# Fitting a minibinder to a phage adaptor protein

The binder covers a surface on a Bradyrhizobium phage adaptor protein that includes an exposed strand edge, a partly hydrophobic sheet face and the loops around them. The binder itself has 70 residues, arranged as three helices and a short strand. All structures and changes in binding described here are computed, not measured.

Target sequence: MTLGELKAQFKLMLNNNVVNKSDTLVSLFINQSIMRLQRELRVPFMEKQILYTIPPDFTKLAIPSDLLELIAVMVDADADGILEYQLRKSSLTEVVRDSQIPGQAPRRYTRQGGSWILGPTPGAGDKVLIHYYAEFAALTEDTDTNTALKVAWDAVMYGALAAAYSYLKDVENRAEAEATYTQITQNLQKMADADELAADAVMAPALRLDTDGEW

Starting binder: SRLLRQASEQLQKAMELFAAFPDLPGGGPNQTFSDQMFQDSPDDPDDPEFQEMKRYYRAFVELLREAARQ

Predicted complex (target, then binder):
Amino acid sequence: MTLGELKAQFKLMLNNNVVNKSDTLVSLFINQSIMRLQRELRVPFMEKQILYTIPPDFTKLAIPSDLLELIAVMVDADADGILEYQLRKSSLTEVVRDSQIPGQAPRRYTRQGGSWILGPTPGAGDKVLIHYYAEFAALTEDTDTNTALKVAWDAVMYGALAAAYSYLKDVENRAEAEATYTQITQNLQKMADADELAADAVMAPALRLDTDGEW
Amino acid sequence: SRLLRQASEQLQKAMELFAAFPDLPGGGPNQTFSDQMFQDSPDDPDDPEFQEMKRYYRAFVELLREAARQ
Repeated sequence: MTLGELKAQFKLMLNNNVVNKSDTLVSLFINQSIMRLQRELRVPFMEKQILYTIPPDFTKLAIPSDLLELIAVMVDADADGILEYQLRKSSLTEVVRDSQIPGQAPRRYTRQGGSWILGPTPGAGDKVLIHYYAEFAALTEDTDTNTALKVAWDAVMYGALAAAYSYLKDVENRAEAEATYTQITQNLQKMADADELAADAVMAPALRLDTDGEW
Repeated sequence: SRLLRQASEQLQKAMELFAAFPDLPGGGPNQTFSDQMFQDSPDDPDDPEFQEMKRYYRAFVELLREAARQ
């Protein structure tokens, strides 16, 4: 599904000449729906990783502009390409104190404005991996796509319809589009939560029964 | 930790294969990886090494999620 294809489906379902003739309004409602979806959903297909290589003169790590929610910060302190441990979130005071200690690997992090501060300060060539939930990629051209359009285009469409019906003061159709949007997003979140619970069960050090898998 | 070591080994294998596919996004001063980048697409190269790279990345992310849960 591309942005242009989504626009076509949205216009067909809305069937309203005033909105459908305004590319600005159509784009506004689709973008509002995408922004709403990325606020409400936390699922595996929103996950992103950045592997930073620490430069000389490092002081702080820029927070990605697309970050919605941090999951973990992990470190390769030996510069051997092997991530060794996670950093702990700590107070600014503790991290600043630790950042002044020479010759030690980082153990803690904190947010300061638009950046993370690490303590102790990592050496040049060390690697830091950020694992987080990211915003969906921006859609600017009709040929563009992103993960929301690939796996959740129906949620985006019904959210856009709900926004359009609110603009048109169409209470009944807005309520119907809203209910469909909510059902889709709740099902997406339930499916992601179910996968997480299944993964936890496999990783638990519980006794595994040897079964032949009859049935 | 053991999970992070295993995750790093999978990522290293994926990165070695990634160099063969220069048209993929991920250039720049830092290496960026996302599930969107490695989803199945009709534009994917018909190449066994491309599929192997995707398998290593998926294994990396699975191990990373497990390690992050602590």

Each mutant is made from the running best, initially the starting binder, and compared with it. Mutations always refer to the binder.

## The second helix and its neighbours

Binder Gln36, in helix 2, rests against target Thr147 and hydrogen-bonds to it. What does Q36E do?

Prediction: The mutant scores about level and is not kept. Glu36 loses the Thr147 contacts and only grazes target Lys150, whose opposite charge may offer some compensation.

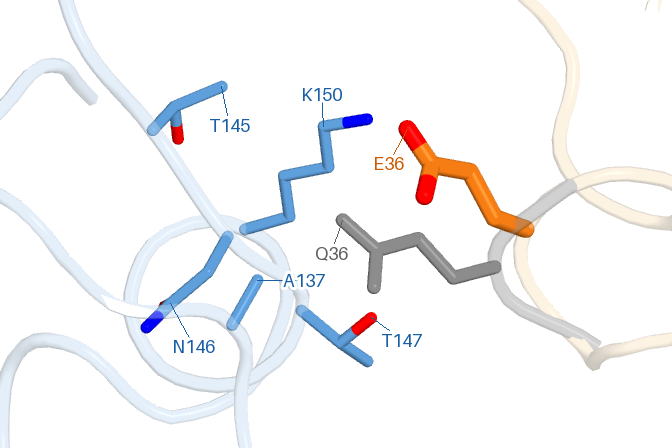
Q36E near target Thr147 and Lys150, with the old side chain gray, the new one orange and target residues blue. Here and below, any dashes link polar atoms that lie close in one sampled model; a bond that most other predictions lack is treated as absent in the text.

Besides Gln36 at target Thr147, binder Ser1 shares a backbone hydrogen bond with target Glu84, Arg5 leans on target Ile82, and Ala67 brushes target Gln86. How does S1K+R5I+Q36G+A67Q fare?

Prediction: It underperforms badly in silico and cannot be placed reliably on the target. Glycine may loosen helix 2, but no single mutation can be blamed.

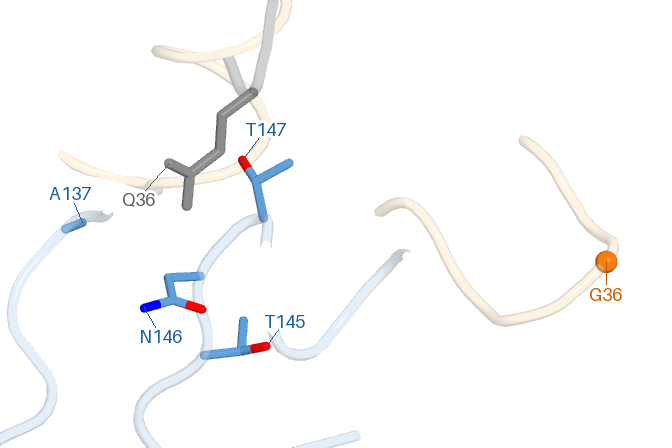
Q36G overlaid on the earlier pose, near target Asn146 and Thr147.

## The strand and an outlying loop

Binder Phe33 pairs its backbone with target Gln49 at the strand edge. What follows from F33Q?

Prediction: This is expected to be a far weaker binder, with no dependable binding geometry. Glutamine can make the same backbone bond, so the aromatic ring probably supports the binder's fold or positions its strand.

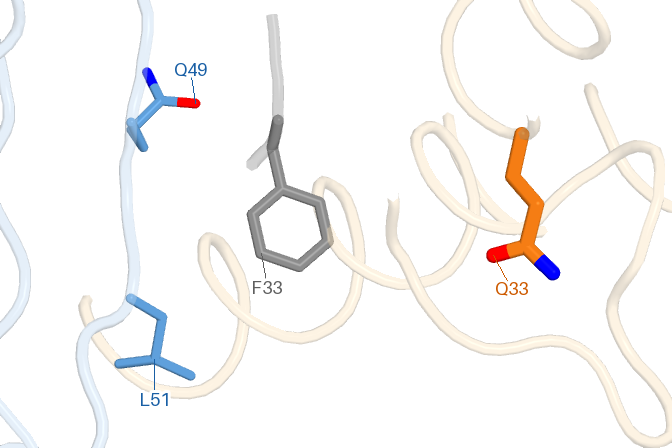
F33Q overlaid on the earlier pose, beside target Gln49 and Leu51.

Binder Asp43 sits in a loop and makes no lasting contact with the target. What happens with D43E?

Prediction: It outperforms the start by a wide margin in silico and becomes the running best. Glu43 also stays clear of the target. Elsewhere, binder Pro29 and Gln36 gain hydrogen bonds to the backbones of target Thr53 and Thr147, respectively, and Phe33 settles against target Gln49, while binder Arg65 loses packing with target Glu47. The effect seems indirect, since contacts at the mutated position do not explain it.

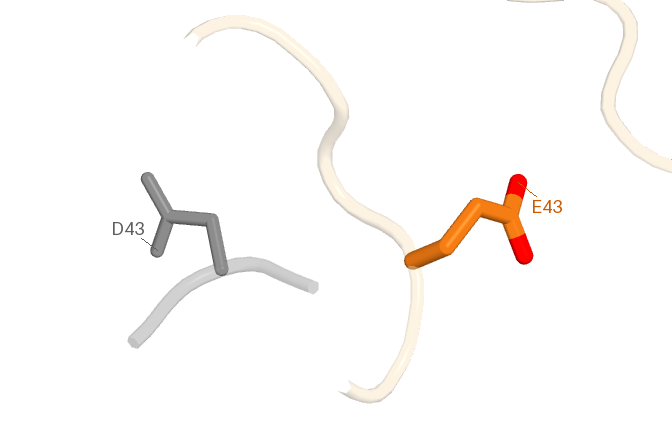
D43E, with the old binder overlaid on the new pose and no target residue near enough to draw.

## The second and third helices

Binder Asp35 grazes target Phe45 and Thr147, while Gln36 meets target Ala137, Asn146 and the Thr147 backbone. In helix 3, Glu66 lies against target Met203, and Arg69 forms salt bridges with target Glu196 and Asp200. What comes of D35A+Q36Y+E66D+R69M?

Prediction: The set is predicted to destabilize the complex severely, leaving its arrangement uncertain. Methionine cannot form salt bridges and tyrosine may crowd the target loop, though these effects are not separated.

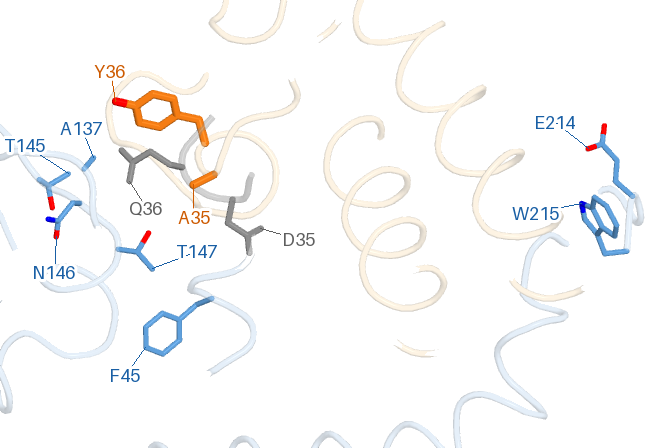
Q36Y and D35A near target Phe45, Ala137, Asn146 and Thr147.

Binder Ala68, in helix 3, lightly touches target Ile71, Ala72, Met74 and Gln86. How does A68R compare?

Prediction: It is inferior by the score. Arg68 lies against target Ile71, but binder Gln36 loses its bond to target Thr147, and Arg69 its packing with target Glu196. A long, charged side chain may fit this largely nonpolar patch poorly.

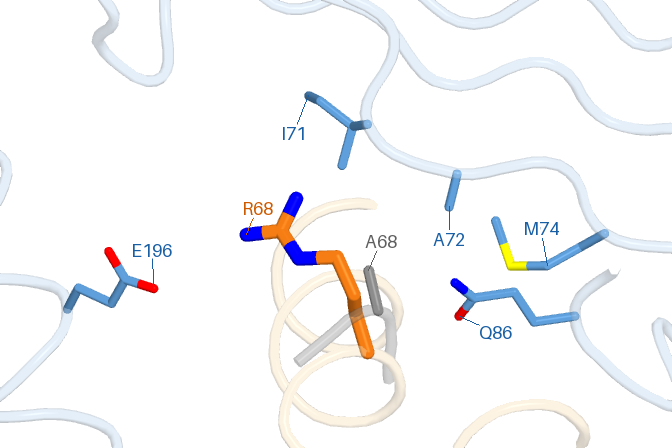
A68R beside target Ile71, Ala72, Met74 and Gln86.

## The sheet face and its edge

Binder Leu64 nestles among target Met74, Leu129 and His131, and Thr32 rests on target Lys48. Ser1 still bonds to target Glu84, and Asp35 skims target Phe45 and Thr147. What does S1H+T32E+D35M+L64S do?

Prediction: A much weaker binder is expected, and it shifts on the target. Glu32 forms a salt bridge with target Lys48 and Ser64 a hydrogen bond with target His131, while His1 and Met35 hold no steady contact. The new polar bonds may not repay the loss of leucine's hydrophobic packing, though any of the four mutations could contribute.

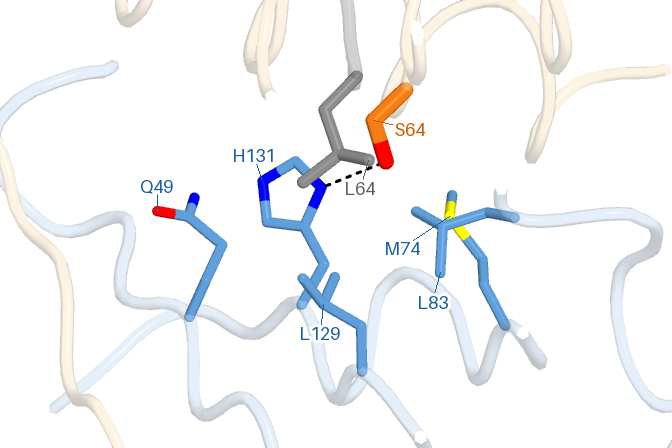
L64S among target Met74, Leu129 and His131.

Binder Gln31 pairs through its backbone with target Leu51. Does Q31I make a difference?

Prediction: The score is essentially unchanged, and the running best stays. Ile31 keeps the backbone bond, which seems not to require a particular side chain, and binder Gln39 gains packing against target Lys150.

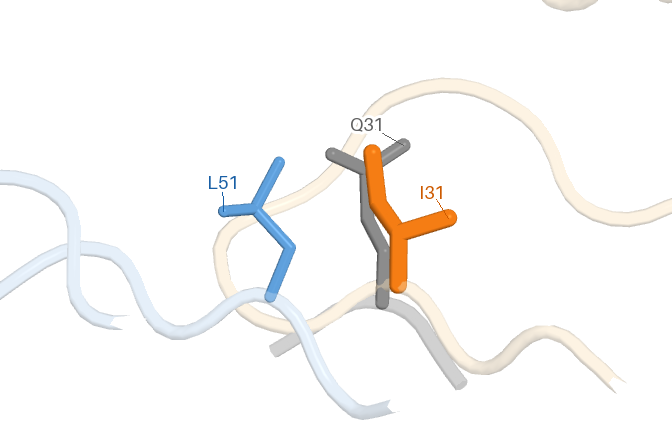
Q31I next to target Leu51.

Binder Phe33 bonds and packs with target Gln49, Asp35 skims target Phe45 and Thr147, Ala59 has no regular partner, and Leu64 contacts target Met74, Leu129 and His131. What about F33E+D35I+A59L+L64W?

Prediction: The mutant underperforms heavily in silico, and no trustworthy placement emerges. Losing the Phe33 ring could be enough, as F33Q suggests, and tryptophan may also overfill leucine's space.

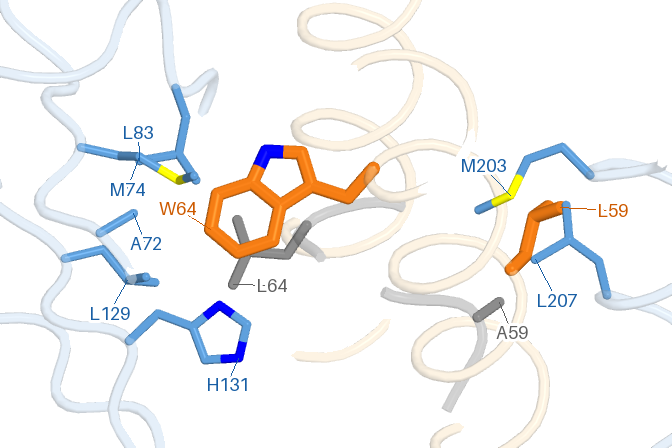
L64W and A59L overlaid on the earlier pose, near target Met74, Leu129, His131 and Met203.

## The target's loops

Binder Gln39, in helix 2, just reaches target Thr145, Asn146, Thr147 and Lys150. How does Q39I fare?

Prediction: It is predicted to stabilize the complex and joins D43E in the running best. Ile39 now packs against those same residues. Its branched hydrocarbon probably suits the nonpolar parts of the threonine and lysine side chains.

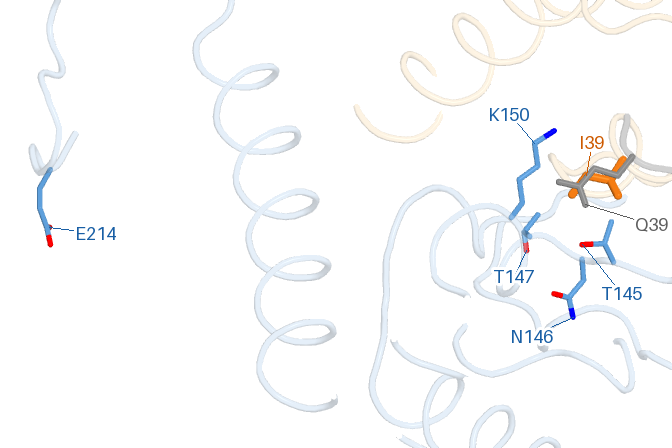
Q39I beside target Thr145, Asn146, Thr147 and Lys150.

Binder Gln12, in helix 1, hydrogen-bonds to the backbone of target Gly81. What is the effect of Q12R?

Prediction: By the score, it is far inferior. Arg12 finds no steady partner, suggesting that glutamine's length and amide geometry match this loop in a way arginine's longer side chain does not.

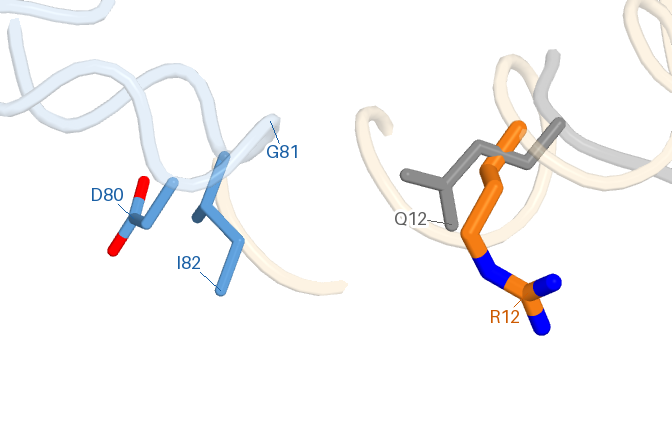
Q12R near target Asp80, Gly81 and Ile82.

## Along the paired strands

Binder Arg5 leans on target Ile82 and Ser34 on target Lys48, while Pro29 and Gln31 make backbone bonds with target Thr53 and Leu51. Where does R5K+P29L+Q31E+S34A land?

Prediction: It is expected to be a weaker binder. All those contacts persist, and Leu29 even adds packing with target Thr53, so the contacts do not account for the decline.

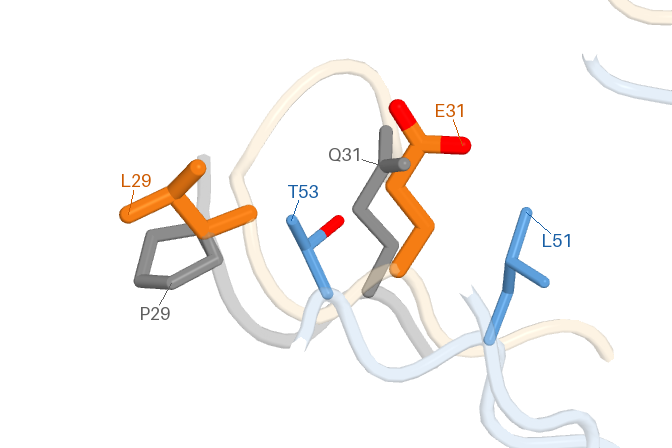
P29L and Q31E alongside target Leu51 and Thr53.

Binder Phe60 reaches from helix 3 to target Gln49 and Leu129. What happens with F60G?

Prediction: It performs about equally in silico and is not carried forward. Gly60 loses both contacts, and binder Leu64 leaves target His131. New contacts from binder Gln12 to target Gly81 and from binder Ala67 to target Gln86 may compensate.

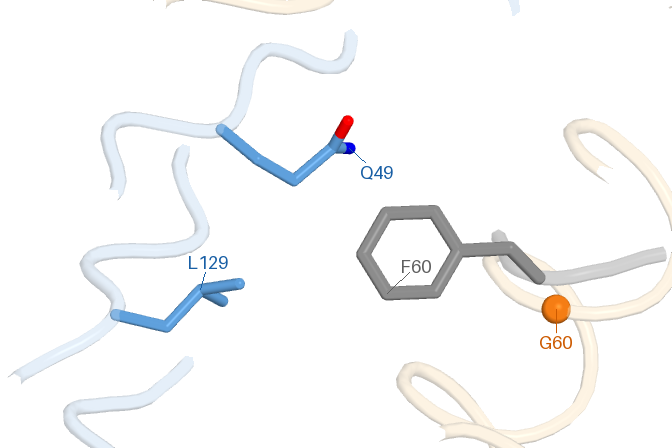
F60G beside target Gln49 and Leu129.

Binder Gln31 pairs with target Leu51, Thr32 rests on target Lys48, Glu43 has no steady target partner, and Glu66 lies near the like-charged target Asp200. What does Q31L+T32V+E43Q+E66R bring?

Prediction: Superior by the score, this mutant becomes the running best. Leu31 keeps its backbone bond and adds packing with target Leu51, Val32 stays on target Lys48, and neither Gln43 nor Arg66 holds a target contact. Added hydrophobic contact, valine's preference for strands and relief of charge repulsion could each help, but none is isolated.

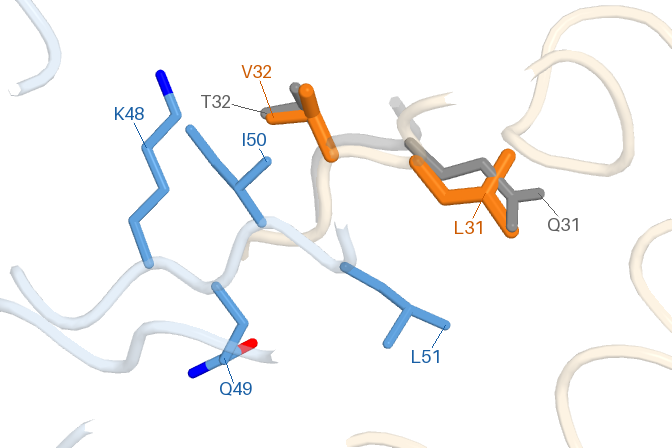
Q31L and T32V along target Lys48, Gln49, Ile50 and Leu51.

## The loop facing the second helix

Binder Ile39 sits against target Thr145, Asn146, Thr147 and Lys150. How does I39T compare?

Prediction: It underperforms in silico and is set aside. Thr39 retains only target Thr145 and Asn146. Since both glutamine and threonine trail isoleucine, this site appears to favor nonpolar bulk.

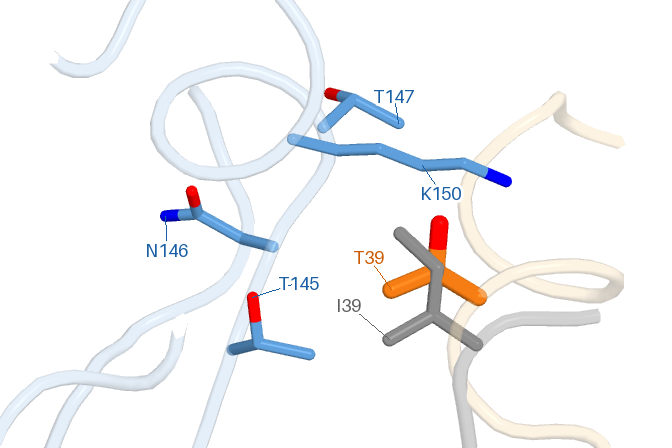
I39T near target Thr145, Asn146, Thr147 and Lys150.

## The whole interface

The best design overall carries Q31L+T32V+Q39I+D43Q+E66R. Its interface is modelled with confidence, and it is expected to be a far stronger binder than the start.

Final binder: SRLLRQASEQLQKAMELFAAFPDLPGGGPNLVFSDQMFIDSPQDPDDPEFQEMKRYYRAFVELLRRAARQ

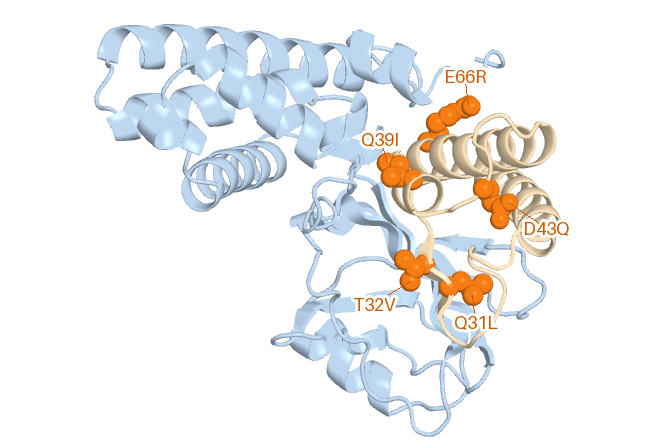
The final complex, with the target pale blue, the binder pale orange and side chains that differ from the start as orange spheres.

The predictions favor a binder strand whose backbone pairs with target Gln49, Leu51 and Thr53. Phenylalanine is preferred at binder position 33, and leucine and valine at 31 and 32 belong to a favorable combination. At the target's loops, they favor binder Gln12 for its bond to target Gly81, and a hydrophobic side chain such as binder Ile39 against target Thr145 to Thr147 and Lys150. Away from the interface, glutamate is preferred to aspartate at binder position 43, and the best design has glutamine there.

With less certainty, because the evidence comes from combined mutations, they favor keeping binder Leu64 on the sheet face near target Met74 and avoiding a negative charge near target Asp200. Binder Phe60 appears dispensable. The clearest things to avoid in the binder are polar replacements for Phe33, arginine at 12 or 68, and a small polar side chain at 39.